Fitting an antibody to the helices, strands and loops of SepF

A protein surface that mixes greasy side chains, exposed backbone and charges of both signs sets an awkward chemical problem. A binder has to cover the nonpolar parts while leaving every polar group with either a partner or access to water. This is the situation on SepF, a cell division protein from Euryarchaeota, where the site spans a helix, neighboring strands and a loop rich in basic residues.

The target sequence, which may be one domain of the protein, is: MPKWFSKSSEDAGSKLDEYKEIDLSEYEMENDVRMYVKFGKISEINEIPTVKREIFEGNIVIIDISLLKNDEIVMKRLLRELKMIVEDINGDIAGVGENYIVVTPKSIKIDRNKLFGGRI

The binder is an antibody Fv, and it starts as: VH: QVQLVQSGAEVKKPGASVKVSCKVSGYDFTLQNMHWVRQAPGKGLEWMGGFDQLKGKPIYAQKFQGRVTMTEDTSTDTAYMELSSLRSEDTAVYYCATSNALLIFGIYLGPWGQGTLVTVSS VL: QSVVTQPPSVSAAPGQKVTISCSGSSSNIGKNDVSWYQQLPGTAPKLLIYDDDKRPSGIPDRFSGSKSGTSATLGITGLQTGDEADYYCGTGEGSSNDLVFGGGTKLTVL

In silico complex, binder last:
Amino acid sequence: MPKWFSKSSEDAGSKLDEYKEIDLSEYEMENDVRMYVKFGKISEINEIPTVKREIFEGNIVIIDISLLKNDEIVMKRLLRELKMIVEDINGDIAGVGENYIVVTPKSIKIDRNKLFGGRI
Amino acid sequence: QVQLVQSGAEVKKPGASVKVSCKVSGYDFTLQNMHWVRQAPGKGLEWMGGFDQLKGKPIYAQKFQGRVTMTEDTSTDTAYMELSSLRSEDTAVYYCATSNALLIFGIYLGPWGQGTLVTVSS
Amino acid sequence: QSVVTQPPSVSAAPGQKVTISCSGSSSNIGKNDVSWYQQLPGTAPKLLIYDDDKRPSGIPDRFSGSKSGTSATLGITGLQTGDEADYYCGTGEGSSNDLVFGGGTKLTVL
């Protein structure tokens, strides 16, 4: 029972019918997503451009590095590339736990002050 | 295995600066956060700051903000701590120590350098 | 005084058990993980315990750590004369990367 036509005076009949089988407000809310939090398990360096694209689009990326973390050469390249992305857009980057790196877009910072205790 | 080797002891006058070095071997320098901790004679450990490797920026303890500079040279795997406007109260052993750069929670320090005695006397 | 406190000294005989306390607040021990360090005379500190209760490789299991609320405890059993040292707890003050140490505890083995 959707509708989109809410207030136009072309509500010509001067009243919305039982409109609205189509709920336009639900449609607008889905289209009003401002950002996503994206997850990926990186297996090779050639996946970094995907991370860069997501960050440039304004999304937060959480990267599982468990497949790569014990290879120092690969990790050094990964970290260098991610730092460059963050510097280019003035975002933020941090490791969380042993297996995750969080990368954020412009104006979003990772707070090092935990909300409450417990191991992460 | 992993070794942190610091520069030798220094004697300074009040008002001078000192720059202590810490060379890392046996570890990938870019995967470590370097911290600096000092210990005055007969006193406890005092954290001065650390270098956040992922952000490429230091974080200083509030007490030392404005007097301390922490830098790194990745071509030589060497970290530096410079303390300016020295006073007699800055006489201490200065240690470098590493933490895992991928941890922002559960931070702990080790291994440690051998320490550098800095004596400030007139 | 340190915002995280330890007794200035403790003592026990060889073979005995001793505990060393580390008392803080909700802004430090209550929310951040605790580590413990041993400093033998004339040497650099050495990590004994991390993540409240974990031992790095090479540390014998007679060293143990625990945490309850805003207090942490280092336990040492089977005391040896070589355990005579200064012991420090460490944690974050507020932010996890703003490190703070306890004032230190001198252990004497009599």

None of these binders has been made or tested, so structures and outcomes alike are computed predictions. Numbering runs sequentially along each chain, with no antibody numbering scheme. Each step makes one swap in the parent sequence, meaning the best design so far, and is judged against it.

In the starting model, heavy-chain CDR-H3 lies against the target strand at A94, G95 and V96, with CDR-H2 near target L79 and D92, and CDR-H1 by the helix at E72. The light chain meets the target loop running from R112 to R119.

The first step, heavy-chain I104L, yields a binder predicted to be equivalent to the parent sequence. The isoleucine, in CDR-H3, touches target A94, G95, V96 and R112 and makes a backbone-to-backbone hydrogen bond with G95. Leucine keeps that bond and the V96 and R112 contacts, trades the A94 and G95 packing for I110, and adds a hydrogen bond from its backbone to R112. Either branched hydrocarbon seems to serve, and the isoleucine stays.

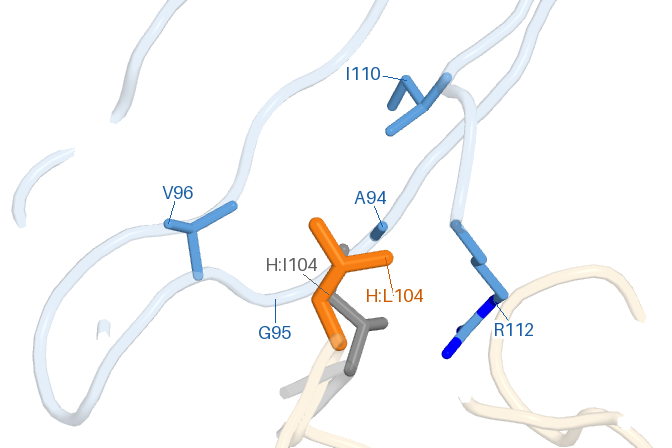
Heavy-chain I104L near target A94, G95, V96, I110 and R112, with the old side chain in gray, the new one in orange and target residues in blue. Each close-up shows one of several predicted models, with close polar atoms joined by dashes; only those that persist from model to model count as bonds in the text.

Heavy-chain L102K is likely a large setback. This CDR-H3 leucine rests on target L79 and I101, a nonpolar patch where helix meets strand. With lysine, the complex no longer settles into a reliable modelled arrangement, so there are no new contacts to read. A plausible cause is the cost of taking a charge out of water and setting it against hydrocarbon.

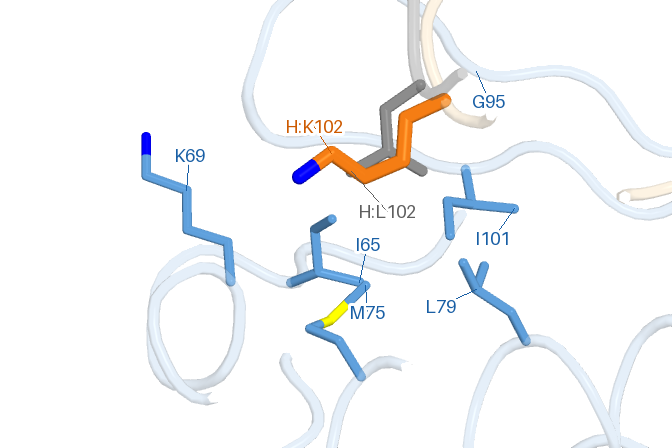
Heavy-chain L102K with target I65, M75, L79 and I101.

Introduced at the same position, heavy-chain L102R gives a predicted affinity that is severely compromised. Again the leucine's fit against target L79 and I101 gives way to an uncertain placement. Arginine spreads its charge more widely than lysine, but it is still long and polar, and the patch appears to suit neither. Leucine stays.

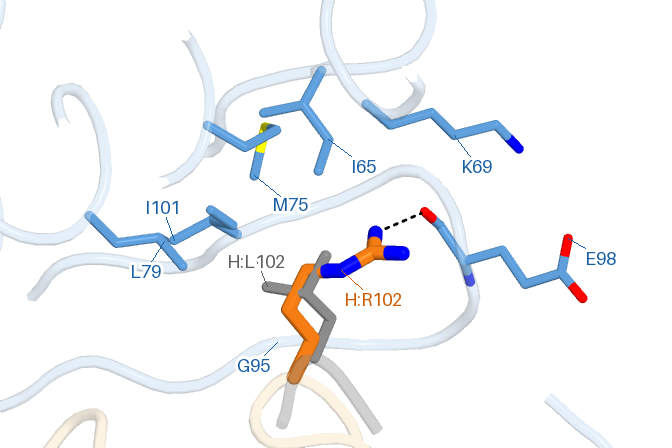
Heavy-chain L102R with target I65, M75, L79, E98 and I101.

Heavy-chain K55E, in CDR-H2, yields a much looser binder in the prediction. The lysine forms a salt bridge with target D92 but also sits near the like charge of target R112, so a reversal could in principle cut either way. The glutamate variant has no dependable binding geometry. The pairing with D92 probably matters more, and an acid would turn that attraction into repulsion.

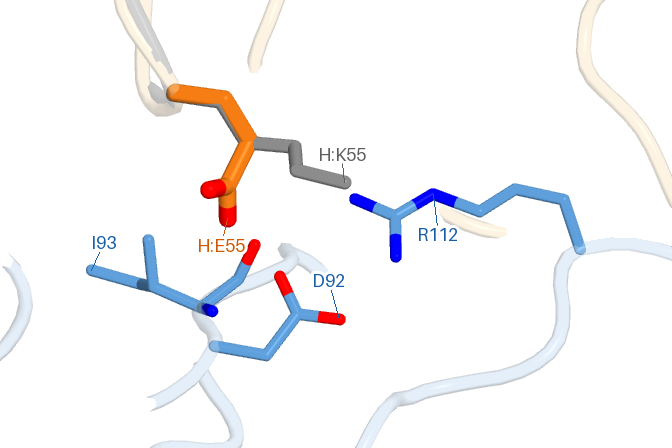
Heavy-chain K55E, laid onto the earlier design's pose, with target D92, I93 and R112.

Light-chain S95Y is likely a setback for binding. The small CDR-L3 serine sits against target R112, whereas tyrosine contacts N113 instead. Elsewhere, heavy-chain I104 loses its backbone bond with target G95 and its contact with V96, and light-chain K31 loses its bond to the backbone of target K114. The bulky ring may nudge the whole antibody out of register, so the serine is kept.

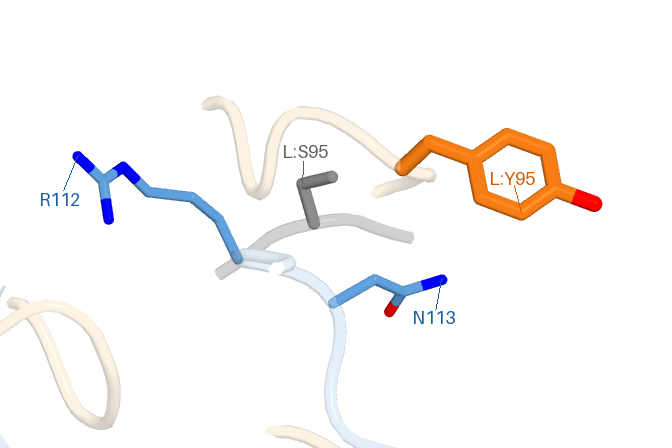
Light-chain S95Y with target R112 and N113.

With heavy-chain I104D, the computed affinity is badly compromised. Isoleucine covers the target strand from A94 to V96, and with aspartate the binder cannot be placed with any certainty. Target R112 is close enough to look like a partner for an acid, but that apparently cannot pay for putting a carboxylate on a nonpolar surface.

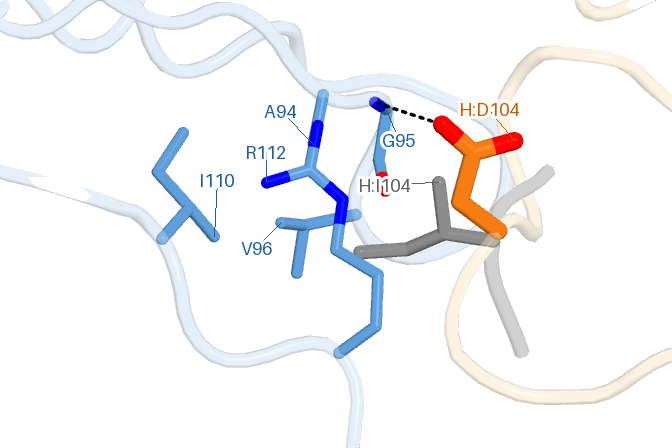
Heavy-chain I104D with target A94, G95, V96, I110 and R112.

Heavy-chain F105Y yields a binder expected to match the parent sequence. The CDR-H3 phenylalanine lies among target V96, R112, K114 and I120. Tyrosine keeps all but V96 and gains a hydrogen bond to the backbone of target D111. Meanwhile heavy-chain L31 leaves target E72, and light-chain K31 loses its bond to the target K114 backbone. Gains and losses seem to cancel, and phenylalanine remains.

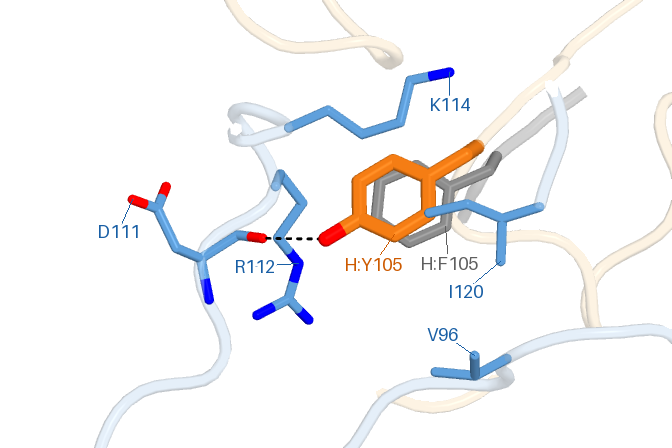
Heavy-chain F105Y with target V96, D111, R112, K114 and I120.

Heavy-chain D28I is likely an improvement in binding. The CDR-H1 aspartate sits close to target E72, acid facing acid. Isoleucine removes that repulsion and leans on the glutamate, whose side chain has a hydrocarbon stretch to offer. Nearby, heavy-chain L102 shifts from target L79 to I65, while heavy-chain L31 and Q53 lose their contacts with target E72 and K83. Relief of the charge clash is the simplest reading, and D28I joins the parent sequence.

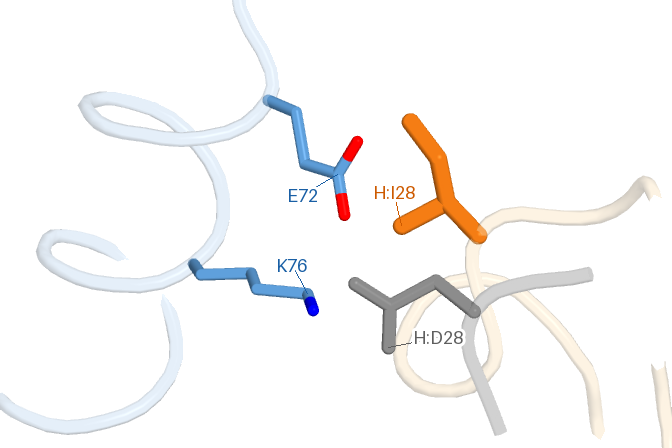
Heavy-chain D28I with target E72 and K76.

Introduced into this new parent, heavy-chain I104N gives a predicted affinity that is sharply reduced. The isoleucine's contacts along the target strand and with R112 are replaced by no trustworthy pose. Asparagine is neutral, so charge alone cannot explain the earlier aspartate result. With leucine tolerated and both short polar residues disfavored, this position appears to need hydrocarbon bulk.

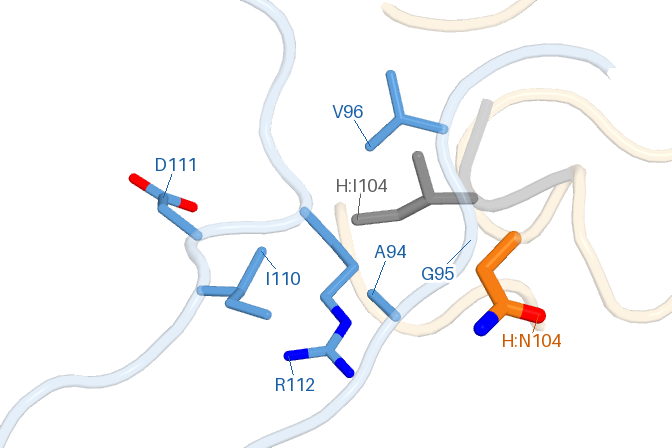
Heavy-chain I104N with target A94, G95, V96, I110 and R112.

Light-chain K31Q, in CDR-L1, yields a looser binder in the model. The lysine hydrogen bonds to target N113 and engages K114 through both its side chain and its backbone. Glutamine keeps only the N113 bond. Heavy-chain T30 and D77 gain contacts with target K76, although D77 also nears the like charge of E72, and heavy-chain D52 and light-chain S95 and S96 all let go of target R112. A weaker hold on this loop probably explains the loss, and lysine is retained.

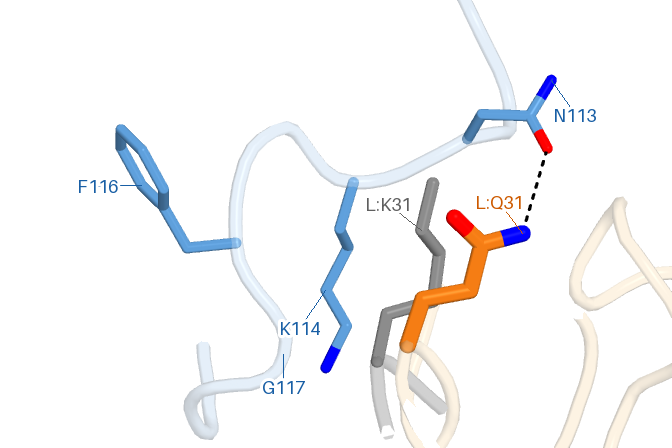
Light-chain K31Q with target N113, K114, F116 and G117.

Heavy-chain L102Y is likely a major setback. In the current parent the leucine nestles against target I65 and I101, and tyrosine leaves the binding mode unresolved. Since an uncharged ring fares poorly just as lysine and arginine do, the spot seems to select for size and shape as well as low polarity.

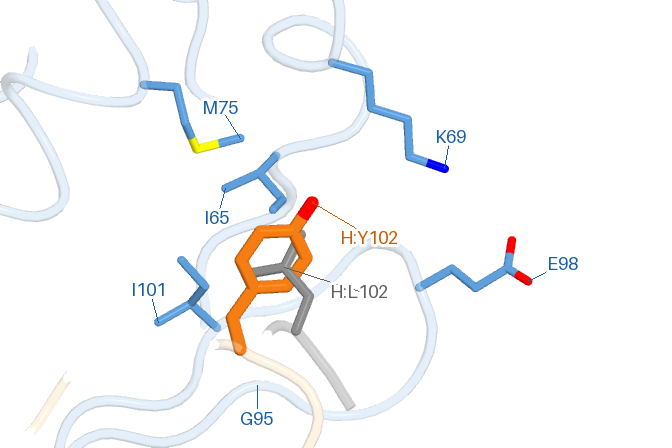
Heavy-chain L102Y with target I65, M75, G95, E98 and I101.

Introduced into CDR-H1, heavy-chain Q32L gives a predicted affinity that is improved. Neither glutamine nor leucine makes a lasting contact with the target, so the contacts do not explain the result. Leucine might help support the antibody's own loops, but that is a guess. The parent sequence now carries heavy-chain D28I/Q32L.

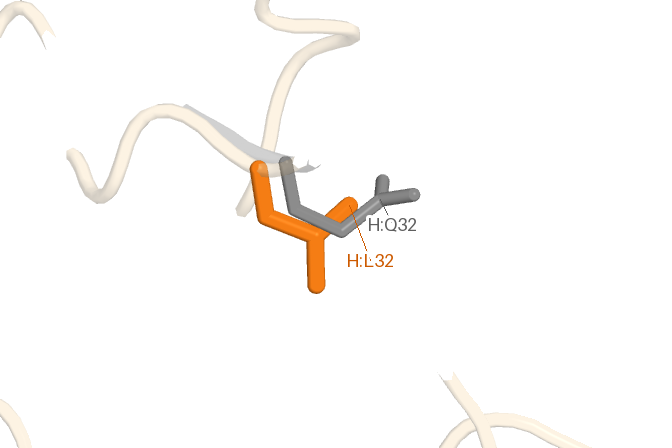
Heavy-chain Q32L, with no target residue close enough to be drawn.

Heavy-chain L103R yields a binder predicted to be tighter. This CDR-H3 leucine touches only target G97, where the strand turns into a loop. Arginine reaches target E98, lying along it and forming a salt bridge. Next door, heavy-chain L102 gains packing on target G95 and a backbone-to-backbone bond with E98. Arginine plausibly suits position 103, unlike 102, because here its charge finds a partner at the edge of the nonpolar patch. The swap is carried forward.

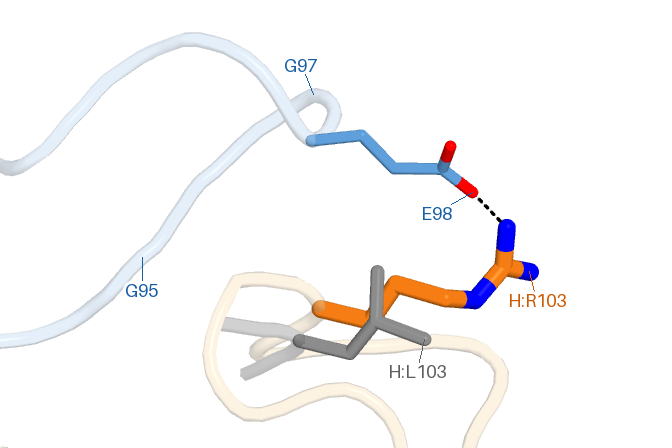
Heavy-chain L103R with target G95, G97 and E98.

Heavy-chain K55R is likely a wash. In this parent the lysine pairs with target D92 and touches I93. Arginine keeps the salt bridge but exchanges I93 for R112, where contact comes with a nearby like charge, and light-chain S96 gains a bond to the target R112 backbone. Taken with the glutamate result, this suggests that a positive charge facing D92 matters more than which residue supplies it. Lysine stays.

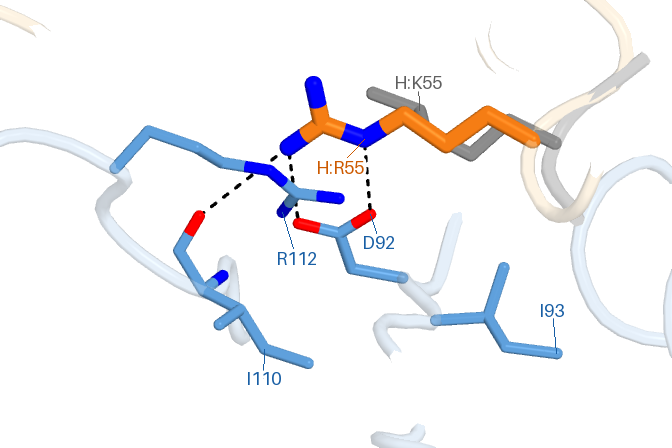
Heavy-chain K55R with target D92, I93, I110 and R112.

Introduced into CDR-H3, heavy-chain G106D gives a computed affinity that is compromised. Glycine has no regular target contact, while aspartate forms a salt bridge with target K114, and light-chain D33 gains another with R119. However, heavy-chain R103 stops packing against target E98, and light-chain S95 and S96 lose their contacts with R112. The loop may depend on glycine's small size or flexibility more than it benefits from new ion pairs. Glycine is kept.

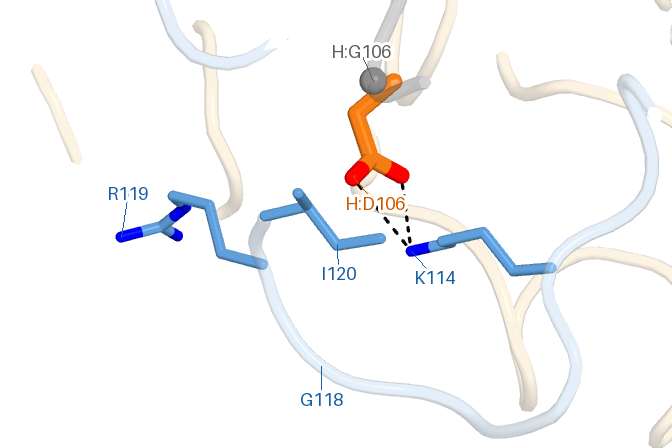
Heavy-chain G106D with target K114, G118, R119 and I120.

Light-chain K31I yields a binder modelled as about equal to the parent sequence. Isoleucine gives up lysine's side-chain hydrogen bonds to target N113 and K114, but keeps the backbone bond and packing with K114 and adds F116. Heavy-chain I28, L54 and T74 pick up target contacts, while heavy-chain I104 loses its packing on G95 and light-chain S95 on R112. A charge is apparently optional here, and staying engaged with K114 may be what separates lysine and isoleucine from glutamine. The parent is unchanged.

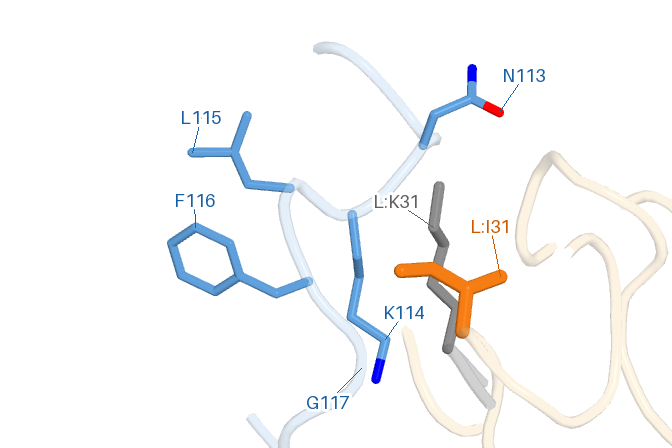
Light-chain K31I with target N113, K114, L115 and F116.

The best design overall carries heavy-chain D28I/Q32L/L103R. It has a confidently modelled interface and is predicted to bind far better than the starting antibody.

Its sequence is: VH: QVQLVQSGAEVKKPGASVKVSCKVSGYIFTLLNMHWVRQAPGKGLEWMGGFDQLKGKPIYAQKFQGRVTMTEDTSTDTAYMELSSLRSEDTAVYYCATSNALRIFGIYLGPWGQGTLVTVSS VL: QSVVTQPPSVSAAPGQKVTISCSGSSSNIGKNDVSWYQQLPGTAPKLLIYDDDKRPSGIPDRFSGSKSGTSATLGITGLQTGDEADYYCGTGEGSSNDLVFGGGTKLTVL

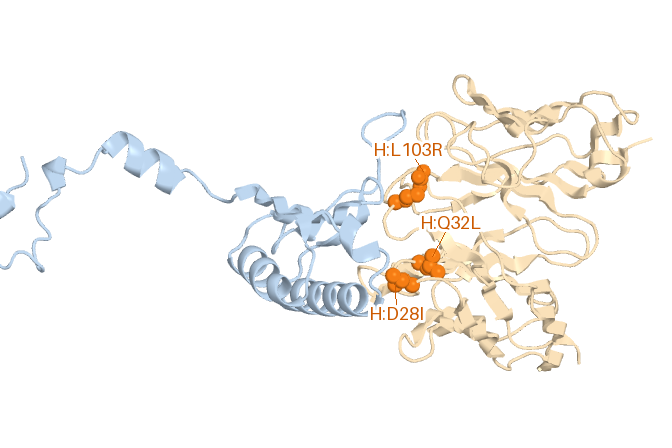
The whole final complex, with the target in pale blue, the binder in pale orange and the side chains that differ from the start as orange spheres.

For this target, the predictions favor a nonpolar CDR-H3 core that pairs its backbone with the target strand. That means leucine at heavy-chain 102 against target I65 and I101, isoleucine or leucine at 104 over G95 and V96, and phenylalanine or tyrosine at 105 among R112, K114 and I120. Around that core they favor arginine at heavy-chain 103 for target E98, lysine or arginine at 55 for D92, isoleucine at 28 beside E72 and, for reasons unclear, leucine at 32. Light-chain 31 does best with lysine or isoleucine against target K114. The final model also pairs heavy-chain D52 with target R112 and light-chain D53 with R119, though neither was varied.

The predictions argue against charge or an aromatic ring at heavy-chain 102, short polar residues at 104, acids facing target D92 or E72, and glutamine at light-chain 31. They also favor keeping light-chain S95 and heavy-chain G106 small, since a new contact there seems not to repay a disturbed hold on the target's strand and R112 loop.